# Mutating a minibinder against a thioredoxin family protein

The target was a thioredoxin family protein from Bacteroidota.

Target sequence: MADMAQGNTQELQVLVFQRNDCSVCHAIEPKLKELFSRYALLQVKWIDVEEIPEMAGRYLVFTVPAVLLLYEGKEQFRLVRNFALSELEQKINKVLQYF

Starting binder sequence: MLLSEEEVERFFAEYAEDDEEREEARDALRLIQKFSDEFLEEVLAKARERGRDDLAYDALRFVREVRRARRAA

Here is the predicted structure of the unmutated complex.
Amino acid sequence: MADMAQGNTQELQVLVFQRNDCSVCHAIEPKLKELFSRYALLQVKWIDVEEIPEMAGRYLVFTVPAVLLLYEGKEQFRLVRNFALSELEQKINKVLQYF
Amino acid sequence: MLLSEEEVERFFAEYAEDDEEREEARDALRLIQKFSDEFLEEVLAKARERGRDDLAYDALRFVREVRRARRAA
Repeated sequence: MADMAQGNTQELQVLVFQRNDCSVCHAIEPKLKELFSRYALLQVKWIDVEEIPEMAGRYLVFTVPAVLLLYEGKEQFRLVRNFALSELEQKINKVLQYF
Repeated sequence: MLLSEEEVERFFAEYAEDDEEREEARDALRLIQKFSDEFLEEVLAKARERGRDDLAYDALRFVREVRRARRAA
């Protein structure tokens, strides 16, 4: 049973790790934006690993593209490099079963 | 700071078994070589705590080894 917390502590956050010279990252970016737009609860942050390498190290992300879904700071899943958008959608929907 | 091509090839020879792993290794080494020594140790400790025994963990240790060897030279 989900409980109502004071404030917005029930945050679903997506971290997308990418790099400017990553052609795969650029090819998938518009598709990711379209997919994420269908989920009102997602707060999406786009992280350039060359500009902020410490963020990549903090989450133990060493290759791109990478998509991490966090619920109240706790990692629910990650997908790295070679993943299908349908796989990502299925994993997001699985997490949302609890909302 | 930066790894030489010889050092990168040594990592590939020891740890990367195919072209996909080489690309993953290249990405990892490119990122990790940007870490300060202090941050590298922090990330290594975190990776060990999570029980990671994979290519990224090998890359972290490799960069630390190369840096230590350069200081000893």

All structures and binding outcomes here were predicted computationally, and none was measured.

## Helix 2 and the target's charged loops

The first round changed Asp27 to Glu in the starting binder, which was the initial template (the best design so far). Asp27, on helix 2, formed salt bridges with target Arg19 and Arg81. With this mutation, the binder was predicted to grip about as tightly as before, so the template stayed. Glu27 kept the bridges, rested against target Arg19 and Thr63, and hydrogen-bonded to the backbone of target Val64, but its extra reach brought no clear benefit.

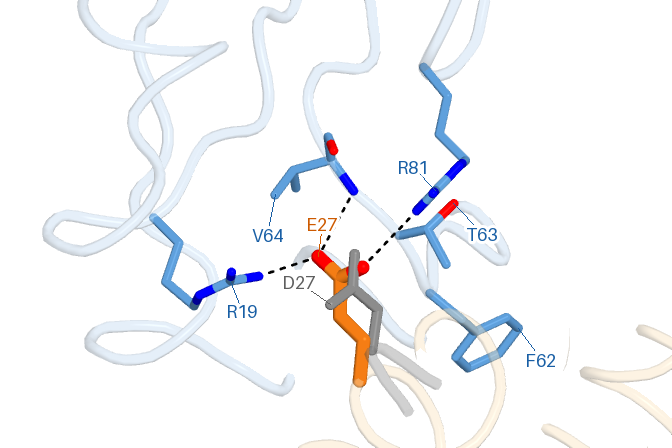
Asp27 to Glu, with the old side chain gray, the new one orange, and target Arg19, Thr63, Val64 and Arg81 blue. In every panel, a dashed line is a polar contact in that particular model; only those that persist from model to model count as bonds in the text.

Next came Asp27 to Thr, replacing the same arginine-bound acid with a neutral side chain. The variant performed worse than the template in the predictions. Thr27 hydrogen-bonded to target Arg19, but the salt bridges were gone, as was the contact between binder Leu60 and target Phe62. Charge probably mattered more here than length.

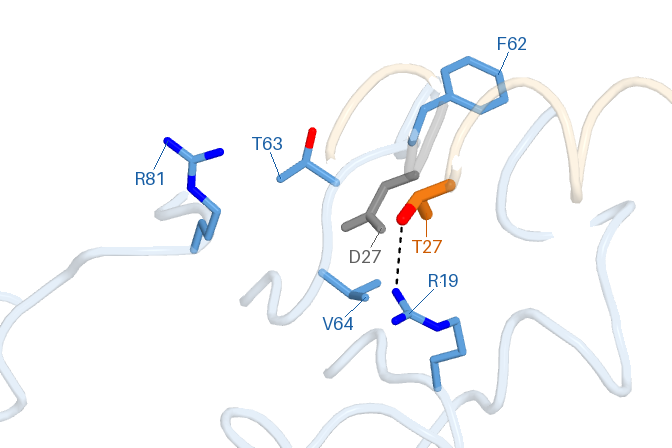
Asp27 to Thr near target Arg19, Thr63 and Arg81.

Farther along helix 2, Lys34 to Leu replaced a residue that formed a salt bridge with target Glu50. This form was predicted to bind better and became the template. Leu34 lay against target Glu50 and Pro53, while binder Leu31 reached target Val49 and binder Glu23 paired with target Arg81. Covering the proline's nonpolar ring may have been worth more than an ion pair competing with water.

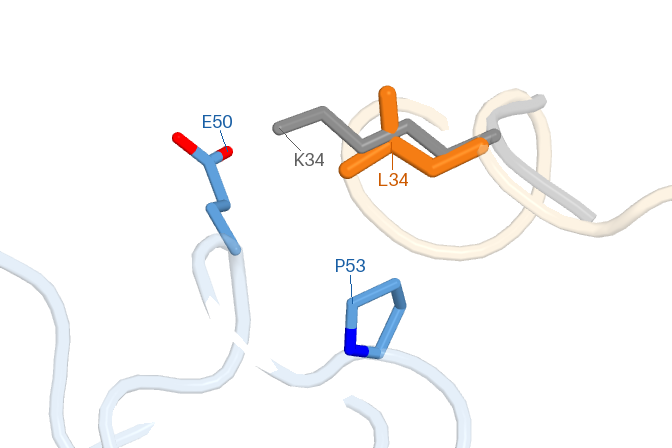
Lys34 to Leu beside target Glu50 and Pro53.

## Helix 4 and the surroundings of target Phe62

Binder Leu60 to Trp enlarged a helix 4 residue that touched target Phe62. The modelled grip was far looser than the template's, and the binder could not be placed reliably on the target. The bulky indole probably did not fit the space that leucine filled.

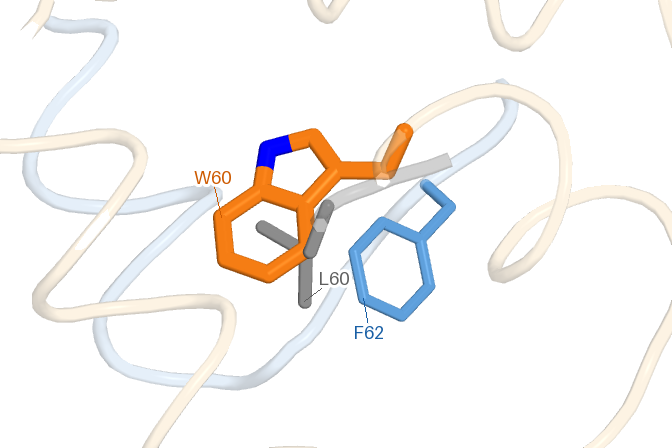
Binder Leu60 to Trp beside target Phe62.

One turn away, binder Ala56 to Gln altered another contact with target Phe62. The variant's predicted binding was on par with the template's, and it was not kept. Gln56 still touched the ring, suggesting that this position had room for a longer, polar side chain.

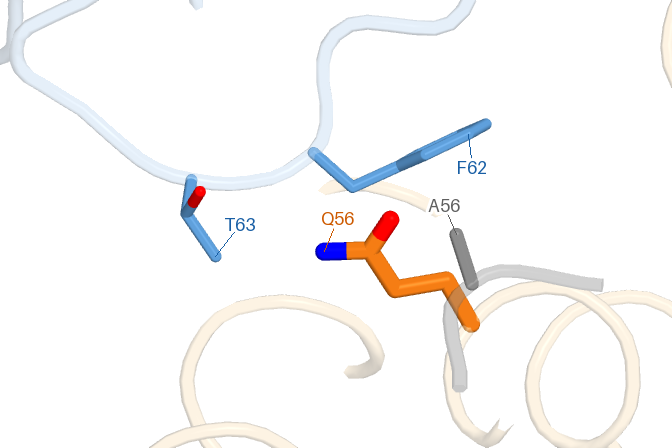
Binder Ala56 to Gln near target Phe62 and Thr63.

On helix 2, Leu31 to Phe changed a residue nestled among target Val49, Pro53, Ala56 and Phe62. This form fared far worse than the template in the computation. No dependable bound arrangement emerged, perhaps because a broad, rigid ring could not settle into so enclosed a site.

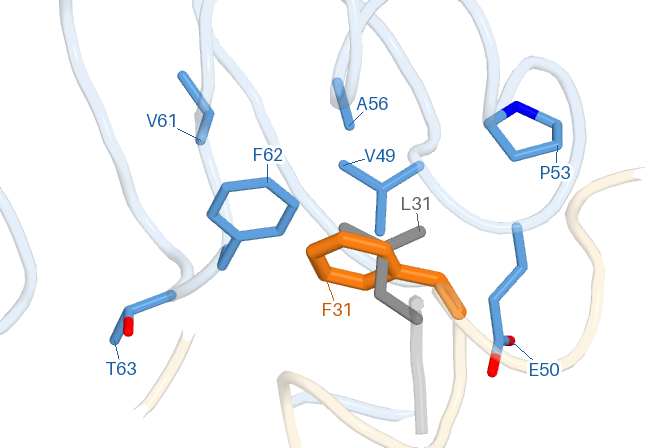
Leu31 to Phe among target Val49, Pro53, Ala56 and Phe62.

Arg61 to Leu removed a charge from helix 4, at a position with no lasting target contact. The binder was expected to hold on about as tightly as the template, which stayed in place. Leu61 found no partner either, and the loss of the bridge from binder Glu23 to target Arg81 seemed to cost little.

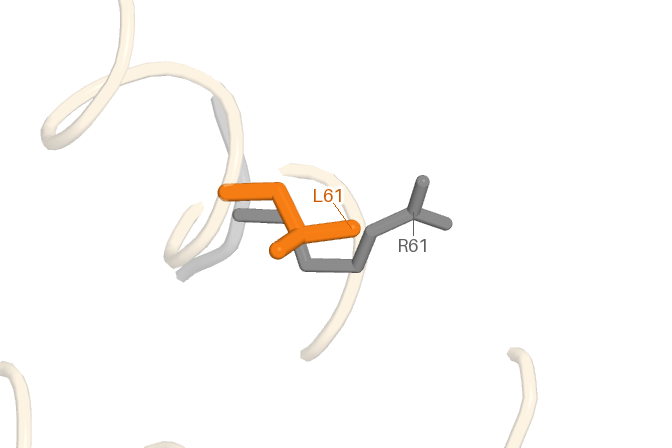
Arg61 to Leu, with no target residue close enough to show.

## Helix 3 and target Leu60

Lys46 to Leu changed a helix 3 residue that hydrogen-bonded to the backbone of target Arg58 and leaned on target Leu60. The variant was predicted to outperform the template and replaced it, carrying Leu34 along. Leu46 gave up the hydrogen bond but still touched target Leu60. Binder Arg52 now also touched that leucine and hydrogen-bonded to its backbone, and binder Arg50 no longer sat near the like charge of target Arg78, though the Glu23 bridge was lost. A nonpolar neighbor probably suited the target's leucine, and the rearranged arginines may have helped.

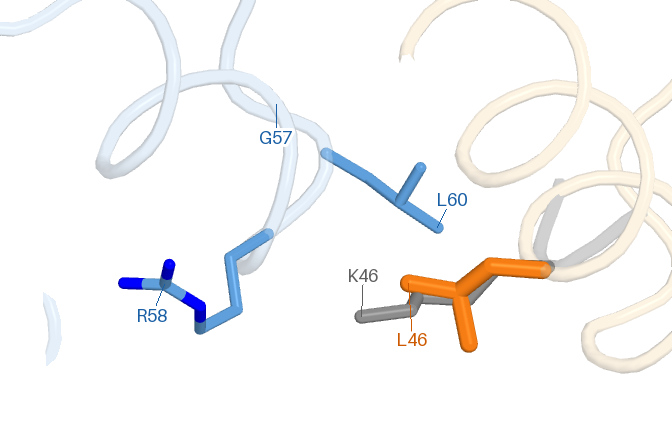
Lys46 to Leu near target Gly57, Arg58 and Leu60.

## Helix 1 and the start of helix 2

Tyr15 to His swapped rings at a helix 1 position that did not consistently reach the target. This form matched the template in predicted binding and was set aside. His15 made no lasting contact either, which likely explained the indifference.

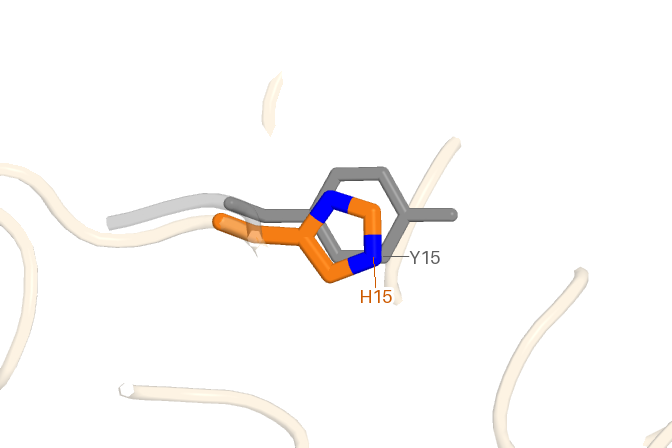
Tyr15 to His, with no target residue within drawing range.

Glu20 to Asp shortened a helix 2 residue that only grazed target Arg81 and Asn82. The computed grip remained about the same, and the template was retained. Asp20 formed a salt bridge with target Arg81, but an ion pair at the rim may have been too exposed to add much.

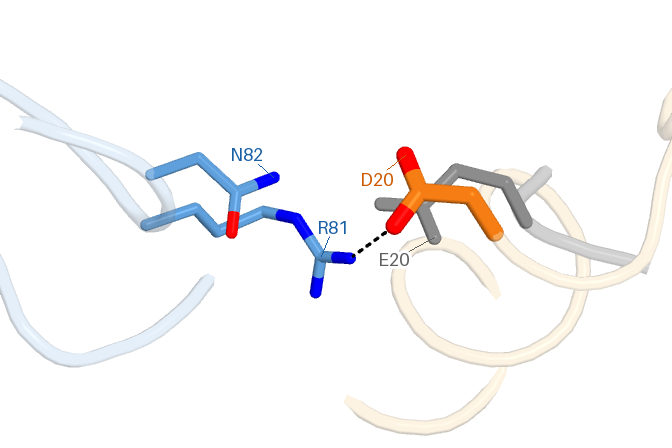
Glu20 to Asp near target Arg81 and Asn82.

## Helices 2 and 3 and the loop between them

Phe35 to Leu altered a binder loop residue whose ring lay across target Pro53, Gly57 and Phe62. The variant was predicted to bind worse than the template. Leu35 reached only Pro53, so the ring's breadth was probably needed to cover this patch.

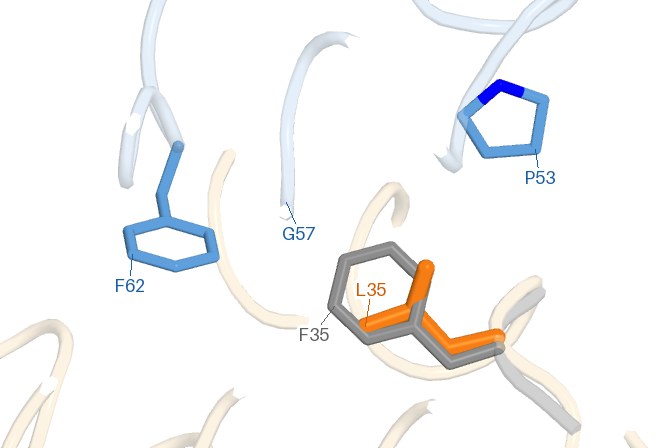
Phe35 to Leu beside target Pro53, Gly57 and Phe62.

Asp27 to Glu then returned on the newer template, where Asp27 still bridged to target Arg19 and Arg81. This form was modelled as on a par with the template and was not adopted. Glu27 again held the bridges, touched target Arg19 and Thr63, and bonded to the backbone of target Val64. Either acid seemed to serve.

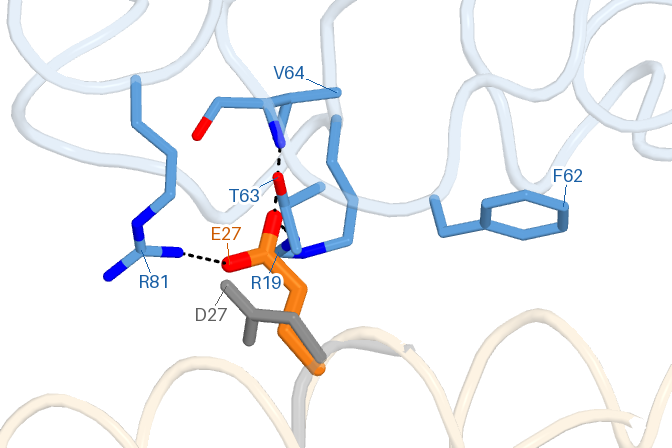
Asp27 to Glu near target Arg19, Thr63, Val64 and Arg81.

Leu46 to Phe enlarged the helix 3 residue resting on target Leu60. The binder's expected grip was about as tight as the template's, so leucine stayed. Phe46 kept the contact, while binder Arg52 stopped pressing against that same target residue. The position apparently accepted either nonpolar shape.

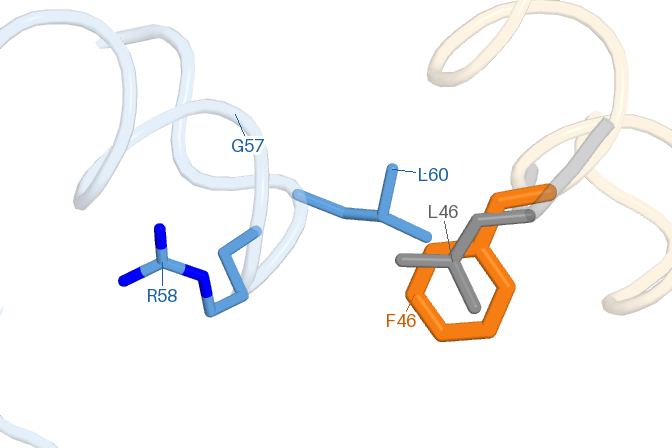
Leu46 to Phe near target Gly57, Arg58 and Leu60.

Glu23 to Gln neutralized a helix 2 residue that by now only brushed target Arg81. The variant performed level with the template in the predictions and was not carried forward. Gln23 made the same glancing contact. Binder Asp27 lost its bridge to target Arg81, suggesting that this particular pairing was dispensable.

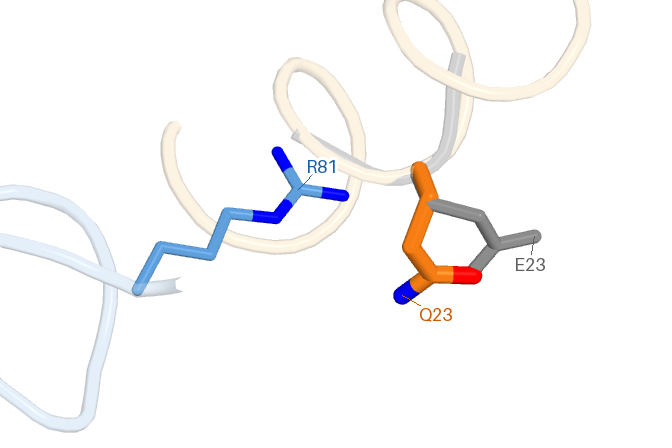
Glu23 to Gln near target Arg81.

## The target's Pro53 and Phe62 surface

Phe35 to Asp put a short acid in place of the loop ring that covered target Pro53, Gly57 and Phe62. This form was predicted to bind far worse than the template, and its position on the target was uncertain. Aspartate likely combined the lost coverage seen with leucine and the cost of pressing a charge against a nonpolar surface.

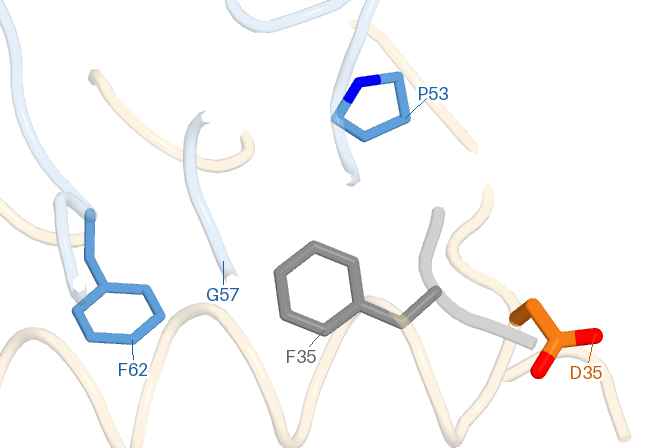
Phe35 to Asp, overlaid on the earlier design's pose, with target Pro53, Gly57 and Phe62.

Leu31 to Lys introduced a charge where helix 2 met target Val49, Pro53 and Phe62. The predicted grip was far weaker than the template's, with no trustworthy model of the complex. Burying an unpaired charge was the likely problem. Given the phenylalanine result, this site seemed selective for both shape and nonpolar character.

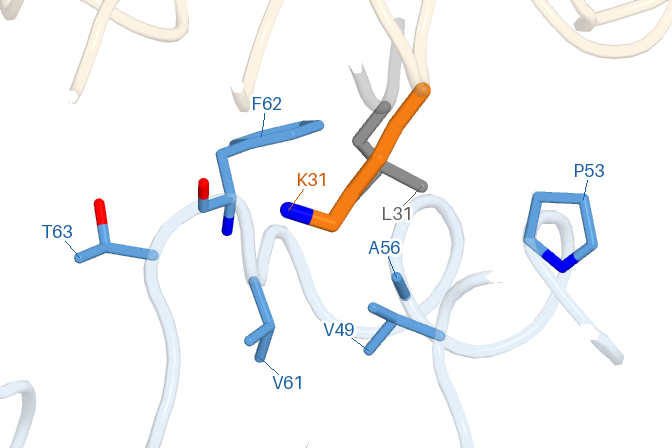
Leu31 to Lys among target Val49, Pro53, Ala56 and Phe62.

Binder Leu60 to Gln placed a polar side chain of similar size where helix 4 touched target Phe62. The variant's computed binding was far worse than the template's. Gln60 had no stable target contact, and binder Leu46 and Arg52 let go of the target's own Leu60. Binder Arg50 again approached the like charge of target Arg78. New contacts from binder Glu20 to target Asn82 and binder Ala28 to target Phe62 did not compensate. The original leucine probably helped seat this whole side of the binder.

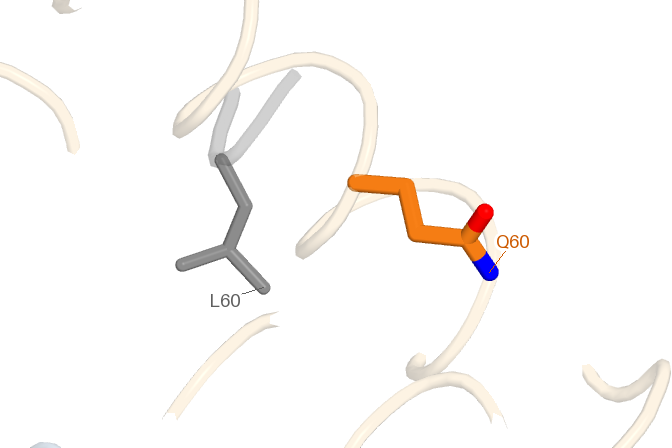
Binder Leu60 to Gln, with the old binder overlaid on the new pose and no target residue near enough to draw.

## The interface as a whole

The best design combined Lys34 to Leu with Lys46 to Leu. It was predicted to bind far better than the starting binder, and its interface was modelled with confidence.

Final binder sequence: MLLSEEEVERFFAEYAEDDEEREEARDALRLIQLFSDEFLEEVLALARERGRDDLAYDALRFVREVRRARRAA

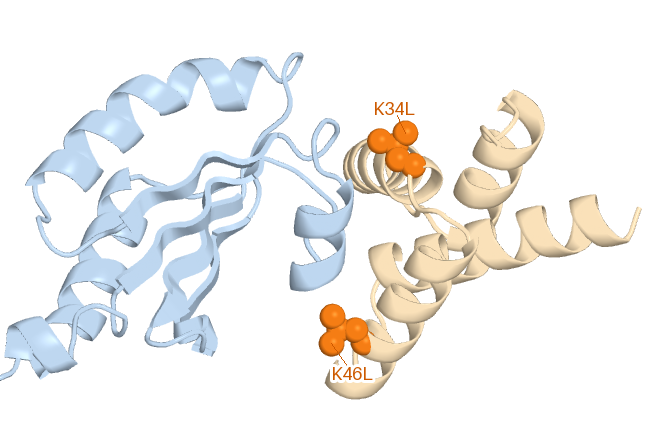
The final complex, with the target pale blue, the binder pale orange, and the mutated side chains, Leu34 and Leu46, as orange spheres.

The predictions favored a binder that enclosed target Phe62 and the nearby Pro53 and Gly57 in well-fitted nonpolar side chains: leucines at binder positions 31 and 60, and phenylalanine at 35. Binder Ile32, Phe39 and Val43 also lined this surface but were never varied. At its edges, leucine was preferred to lysine at 34, and either leucine or phenylalanine suited 46. Position 27 called for an acid, Asp or Glu, facing target Arg19.

The predictions argued against larger rings at 31 or 60, polar or charged residues at 31, 35 or 60, a smaller side chain at 35, and loss of the charge at 27. Extra polar contacts at the rim offered little expected gain.